The target was a cyclic nucleotide-binding domain-containing protein from the Bacteroidota/Chlorobiota group.

Target sequence: MSSQPNMAYGVEGVKKYYSIGDTIASMGDPAEGFYILLNGKIGVFKKDFTVAEVSAQGTIFGELGCILNIPRTATLQALEPTTVLFVQMTIEEIVARHPQFAKRLLVDLADRLTRTTESWWAVVADPVER

Starting minibinder sequence: DFEEKLKRAQEQFLEMVEKAFENGGGNSKLEKMKIIAEDYSDELEAMYIVFRLLSENDDDDDEEIVETVMKKLDEVIHALQN

Predicted starting complex, target first:
Amino acid sequence: MSSQPNMAYGVEGVKKYYSIGDTIASMGDPAEGFYILLNGKIGVFKKDFTVAEVSAQGTIFGELGCILNIPRTATLQALEPTTVLFVQMTIEEIVARHPQFAKRLLVDLADRLTRTTESWWAVVADPVER
Amino acid sequence: DFEEKLKRAQEQFLEMVEKAFENGGGNSKLEKMKIIAEDYSDELEAMYIVFRLLSENDDDDDEEIVETVMKKLDEVIHALQN
């Protein structure tokens, strides 16, 4: 049952398919849900700045806008043929119905903060823009 | 003690940002710094919201996950100092 195409981490969603170059979500759009990577690779962009690539199966992404109730904070684009699970739940619903998944989100956010710290030092230490 | 660590991370990050912008740089560098600073703020706020909701709605005593996140926050606070 947990391996059904429309579920991940016990959370139900809608399976979506993207071809290379497809935009999954655009920065500034309403954040009506978040994604779980099932297969493929996603680029995460802010303006012309590449923020990250997501390729590990099971990675949660696109969640900041949903958690904060703000527009999408980044543009998400398929870098290869990609399948995702689209989960349309508020953070309140997630915590109430799937608290273990919410705890994984907290761990994922802490990991992201570590990588953001690394990005900060990389930019600050650069004496000349490239 | 989770909320206190988030407050410490935020305070140290803001101090570091002020110093970095005082040093200046080219327009491309300053724009990247602004983007990354916004990411920091958003990530910290999201962690706060998730933690508060879990505290209010979940009686689960999974201290291991909380301790894991606290350890990662300690690593971030340490990295901000260098």

All structures and outcomes below were predicted rather than measured, and real binding may differ.

## Design 1

The binder received Ala20→Leu/Leu54→Gln. Ala20 had touched target Trp120, and Leu54, on the binder's second helix, target Val95, Pro99, Ala102 and Lys103. Predicted affinity was much lower than for the starting design, which remained the incumbent. Leu20 kept its contact, while Gln54 traded Pro99 for Leu106, and binder Asp58 lost its salt bridge to target Lys103. A polar amide probably suited this largely nonpolar patch poorly.

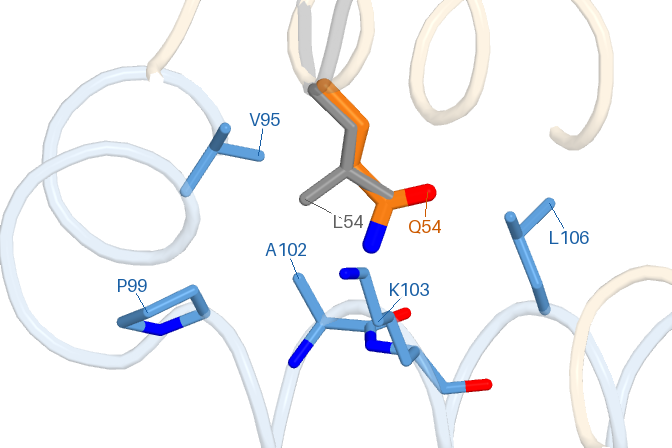
Leu54→Gln beside target Val95, Pro99, Ala102, Lys103 and Leu106, with the old side chain gray, the new one orange and target residues blue. Only one of the repeated predictions is pictured each time, with dashes for its possible hydrogen bonds; the discussion ignores those that don't recur across predictions.

## Design 2

Ile36→Trp/Ala79→Val replaced an isoleucine lying against target Phe49, Ser119, Trp120 and Val123, and an alanine whose backbone hydrogen-bonded to target Trp121. The pair was predicted to be strongly deleterious. Trp36 lost Phe49, and Val79 touched target Thr117 and Trp121 without the hydrogen bond. Either site may have lacked room.

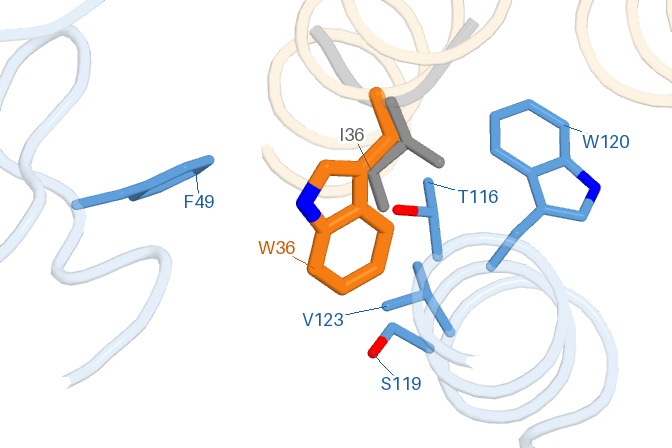
Ile36→Trp with target Phe49, Ser119, Trp120 and Val123.

## Design 3

In Phe13→Glu/Leu53→Asn/Asp58→Val, Phe13 had contacted target Trp120, Leu53 target Ile91, Glu92 and Val95, and Asp58 target Pro99 and Lys103. Predicted affinity was lower. Glu13 made no lasting contact, Asn53 lost Glu92, and Val58 could not form the Lys103 salt bridge. Reduced hydrophobic contact and the missing charge pair were both plausible causes.

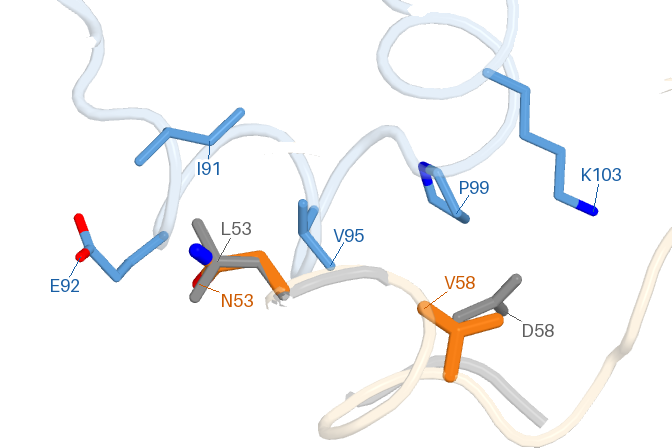
Leu53→Asn/Asp58→Val with target Ile91, Glu92, Val95, Pro99 and Lys103.

## Design 4

Val76→Trp/Ala79→Tyr enlarged two third-helix residues, the first resting on target Leu113 and Thr114, the second bonded to target Trp121. These swaps were predicted to be deleterious. Both new residues reached target Thr117 and the Trp121 bond survived, but Trp76 lost Thr114 and binder Phe13 left target Trp120. The large rings may have disturbed the fit.

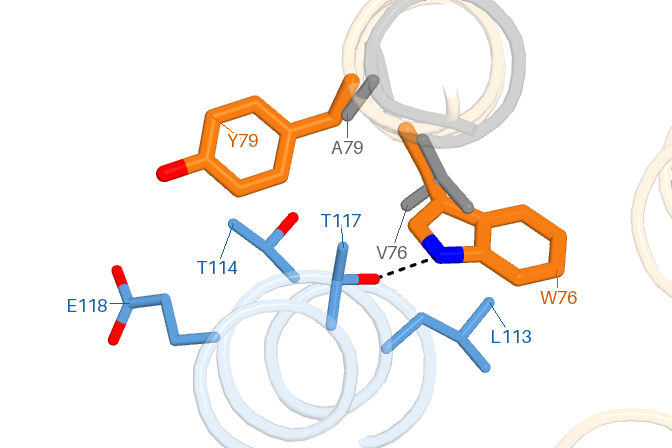
Val76→Trp/Ala79→Tyr with target Leu113, Thr114 and Thr117.

## Design 5

Glu43→Gly/Leu54→Glu removed a glutamate that touched target Arg112 and Leu113 and hydrogen-bonded to Thr116, along with the leucine near target Val95. Predicted affinity fell sharply. The binder shifted position, Gly43 only grazed the target, and Glu54 retained just Val95. Likely costs included the lost bond, a helix-destabilizing glycine and a charge on a nonpolar patch.

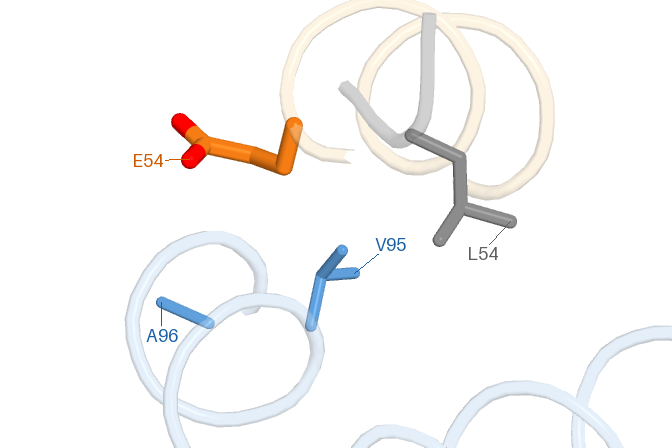
Leu54→Glu near target Val95 and Ala96, with the old binder overlaid on the new pose.

## Design 6

Phe13→Leu/Leu54→Met kept hydrophobic residues facing target Trp120 and the target's Val95 patch, respectively. The model gave a lower predicted affinity. Leu13 had no stable contact, Met54 exchanged target Pro99 for Leu106, and binder Asp58 again lost its salt bridge. Shape, as well as hydrophobicity, seemed to matter at one or both sites.

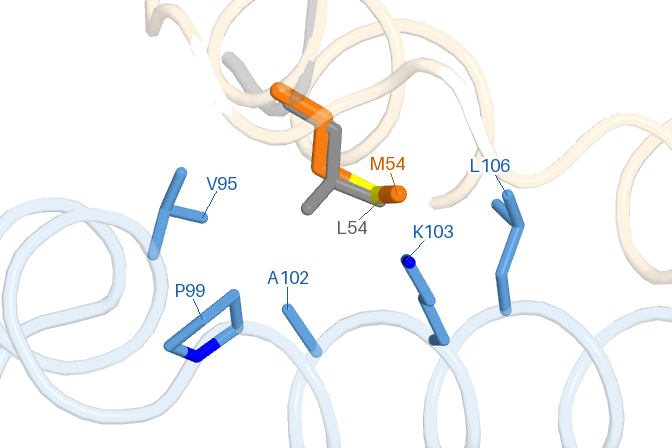
Leu54→Met with target Val95, Pro99, Ala102, Lys103 and Leu106.

## Design 7

The swaps were Ser28→Lys/Lys32→Phe/Tyr40→Asn. Ser28 had grazed target Glu129, Lys32 had touched target Phe49 and Val123, and Tyr40 had covered target Leu113, Thr116 and Thr117, hydrogen-bonding to the last. Predicted affinity was far lower. Lys28 made little contact and Phe32 kept both partners, but Asn40 lost Thr117 and the binder's first helix shed contacts with target Trp120 and Trp121. Removing the tyrosine ring probably loosened this region.

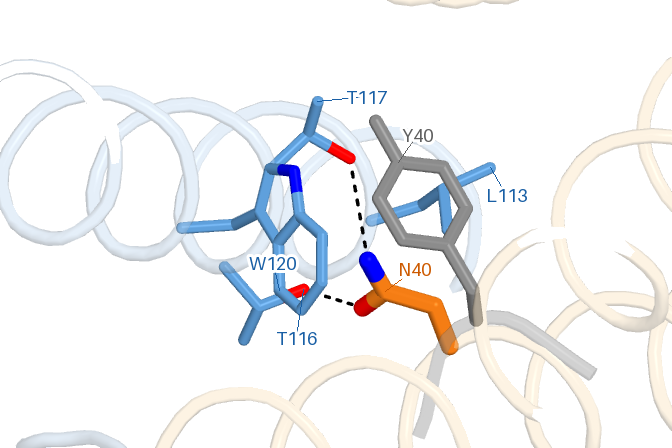
Tyr40→Asn with target Leu113, Thr116, Thr117 and Trp120.

## Design 8

Met16→Glu/Ile35→Val/Met47→Ile altered residues touching, in turn, target Trp120 and Trp121; Lys46 and Phe49; and Leu106, Leu109 and Ala110. The combination was predicted to be beneficial and became the incumbent. Glu16 kept only Trp121, Val35 kept both partners, and Ile47 traded Ala110 for target Leu113. Binder Tyr40 lost its Thr117 bond, which was apparently dispensable. A compact, branched residue may have suited the target's leucines, although no swap was tested alone.

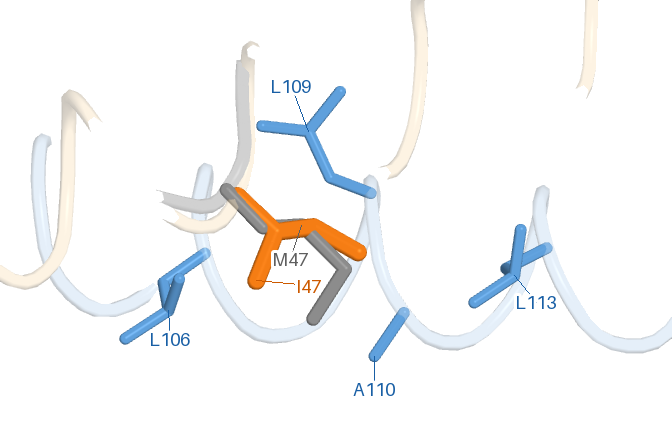
Met47→Ile with target Leu106, Leu109, Ala110 and Leu113.

## Design 9

Glu43→Tyr/Ala46→Trp/Lys72→Tyr introduced aromatic rings. Glu43 had bonded to target Thr116, Ala46 had sat against target Ile67 and Leu109, and Lys72 had formed a salt bridge with target Asp111. Predicted affinity was much lower than the incumbent's. Trp46 extended to target Glu63, Leu64 and Leu105, but both polar links disappeared. The added bulk apparently failed to compensate and may have caused crowding.

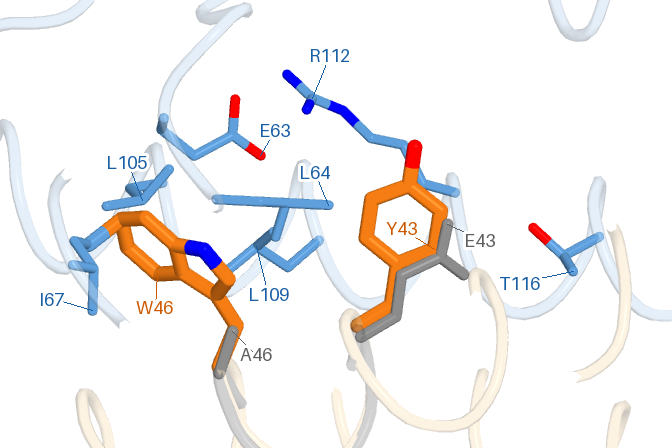
Glu43→Tyr/Ala46→Trp with target Leu64, Ile67, Leu109, Arg112 and Thr116.

## Design 10

Tyr40→Lys/Leu73→Asp placed charges where Tyr40 had lain on target Leu113 and Thr116, and Leu73 had brushed Leu113. The change was predicted to be highly deleterious. Both new residues hydrogen-bonded to target Thr117, but Lys40 lost Thr116 and several third-helix contacts vanished. Partly burying charges probably cost more than the bonds returned.

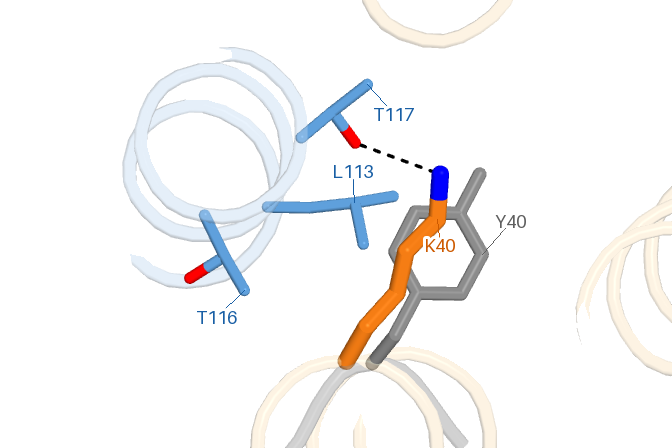
Tyr40→Lys with target Leu113, Thr116 and Thr117.

## Design 11

In Val50→Ile/Ile65→Val, Val50 had contacted target Ile67, Ile91 and Leu106, and Ile65 target Lys103 and Val107. Predicted affinity was higher, making this the new incumbent. Ile50 gained target Leu105 in place of Ile67, Val65 kept only Lys103, and binder Gly26 formed a backbone hydrogen bond with target Arg130. The extra carbon at position 50 may have filled the hydrophobic pocket better, though its effect was not isolated.

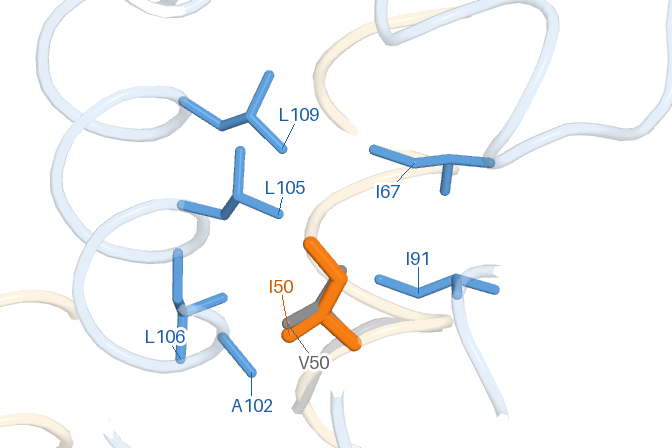
Val50→Ile with target Ile67, Ile91, Leu105 and Leu106.

## Design 12

Asp42→Ser/Ile47→Phe replaced an aspartate touching target Leu68 and the isoleucine set among target Leu106, Leu109, Ala110 and Leu113. A large drop in predicted affinity followed. Ser42 scarcely reached the target, and Phe47 lost Leu113. The rigid ring may have fitted poorly where methionine and isoleucine had been accommodated.

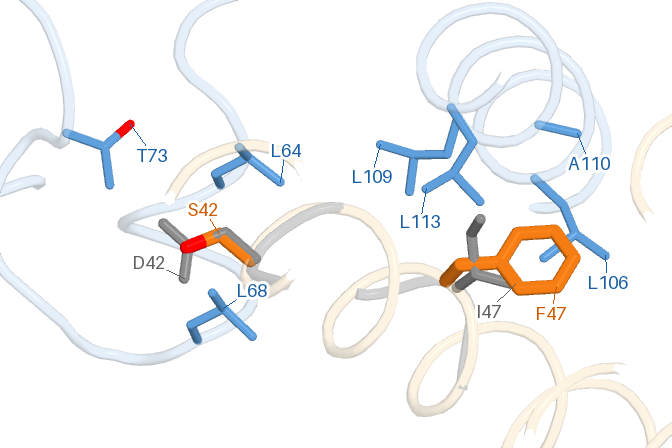
Asp42→Ser/Ile47→Phe with target Leu68, Leu106, Leu109, Ala110 and Leu113.

## Design 13

Met33→Leu/Ala79→Ser changed the methionine against target Trp120 and the alanine bonded to target Trp121. The swaps were predicted to be neutral, and the incumbent stayed. Leu33 added target Val123, and Ser79 also hydrogen-bonded to Trp121. Similar sizes likely preserved the fit.

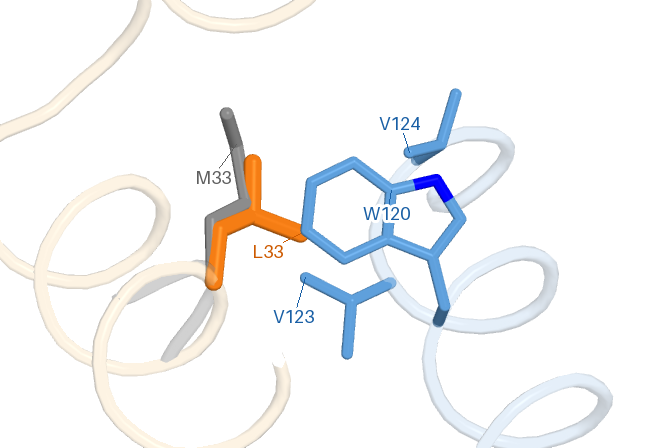
Met33→Leu with target Trp120, Val123 and Val124.

## Design 14

Before Glu38→Asp/Phe51→Met/Val76→Ile, Glu38 had no persistent contact, Phe51 grazed target Leu106, and Val76 touched target Leu113 and Thr114. Predicted affinity was essentially unchanged, so the swaps were not kept. Asp38 stayed clear of the target, Met51 settled against Leu106, and Ile76 retained both partners, suggesting room for modest enlargement there.

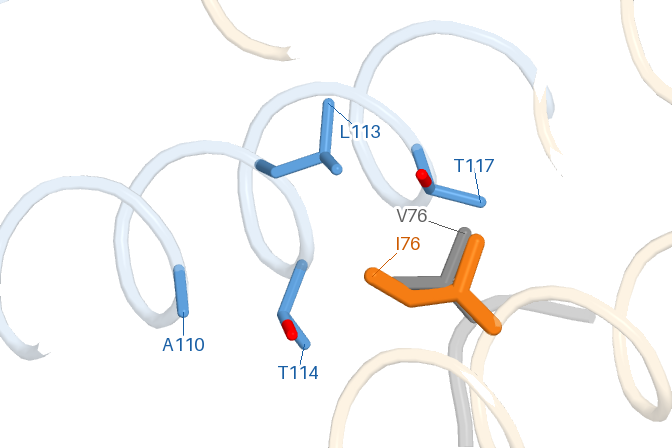
Val76→Ile with target Ala110, Leu113, Thr114 and Thr117.

## Design 15

The next set was Ser28→Arg/Lys32→Glu/Asp42→His. Ser28 had lain near target Glu129, Lys32 had salt-bridged to it, and Asp42 had touched target Leu68. The result was predicted to be neutral and was not carried forward. Arg28 paired with target Asp48, Glu32 lost its bridge but kept target Phe49 and Val123, and His42 added target Ile70. Gains and losses may have cancelled.

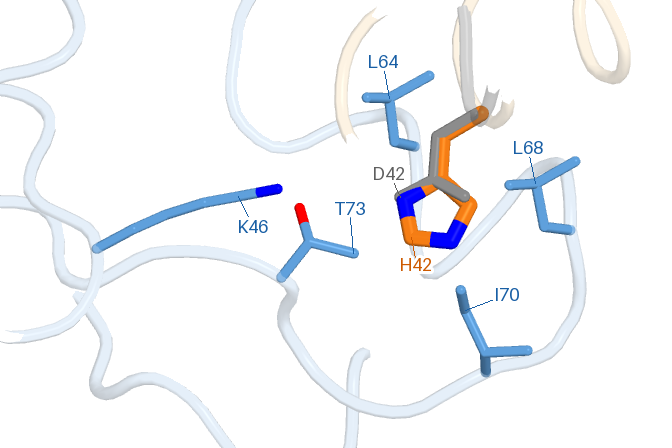
Asp42→His with target Lys46, Leu64, Leu68 and Ile70.

## Design 16

Ser28→Arg/Asp39→Ser/Asp61→Glu involved the same serine, an aspartate salt-bridged to target Lys46, and a loop aspartate brushing target Lys103. Predicted affinity stayed level with that of the incumbent, which was retained. Arg28 again paired with target Asp48, Ser39 hydrogen-bonded to Lys46, and Glu61 made no lasting contact. One peripheral salt bridge may simply have replaced another.

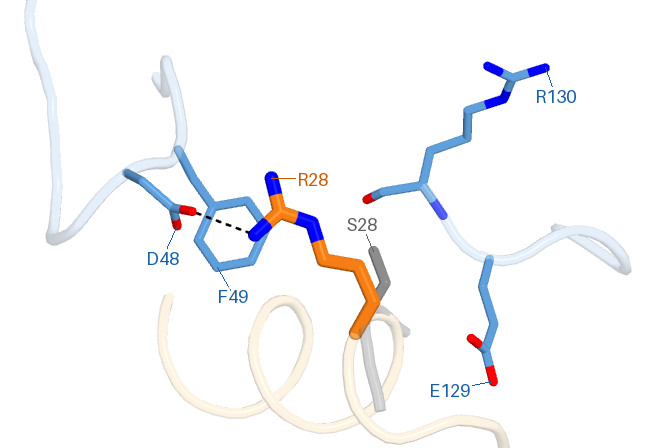
Ser28→Arg with target Asp48, Phe49, Glu129 and Arg130.

## What the predictions favored

Design 11 was best overall, carrying Met16→Glu/Ile35→Val/Met47→Ile/Val50→Ile/Ile65→Val, with a confidently modelled interface and higher predicted affinity than the start.

Final sequence: DFEEKLKRAQEQFLEEVEKAFENGGGNSKLEKMKVIAEDYSDELEAIYIIFRLLSENDDDDDEEVVETVMKKLDEVIHALQN

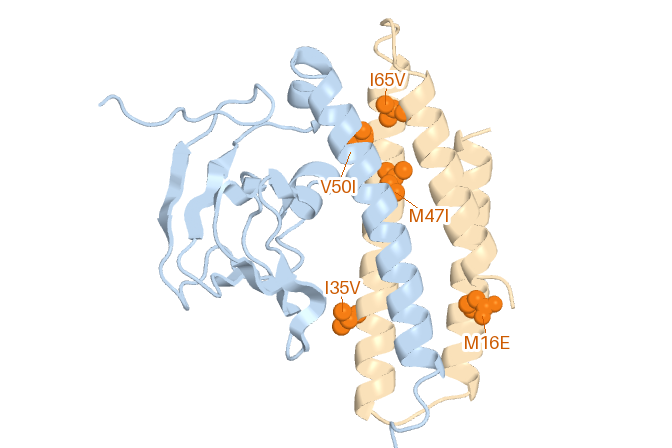
The final complex, with the target pale blue, the binder pale orange and side chains differing from the start as orange spheres.

Because swaps were always combined, individual preferences remained inferences. The predictions favored medium-sized aliphatic residues at binder positions 47, 50, 53 and 54, facing target Ile91, Val95 and the leucines from Leu105 to Leu113. Around target Trp120, they favored keeping binder Phe13 and Ile36, with Tyr40 over target Leu113 and Thr116. Binder position 79 suited a small residue able to bond to target Trp121, and position 76 valine or isoleucine.

The polar links worth keeping appeared to be binder Glu43 to target Thr116 and binder Lys72 to target Asp111, while peripheral salt bridges looked interchangeable. The predictions disfavored polar or charged replacements at binder positions 40, 53 and 54, and bulky aromatics at 36, 46, 47, 76 and 79.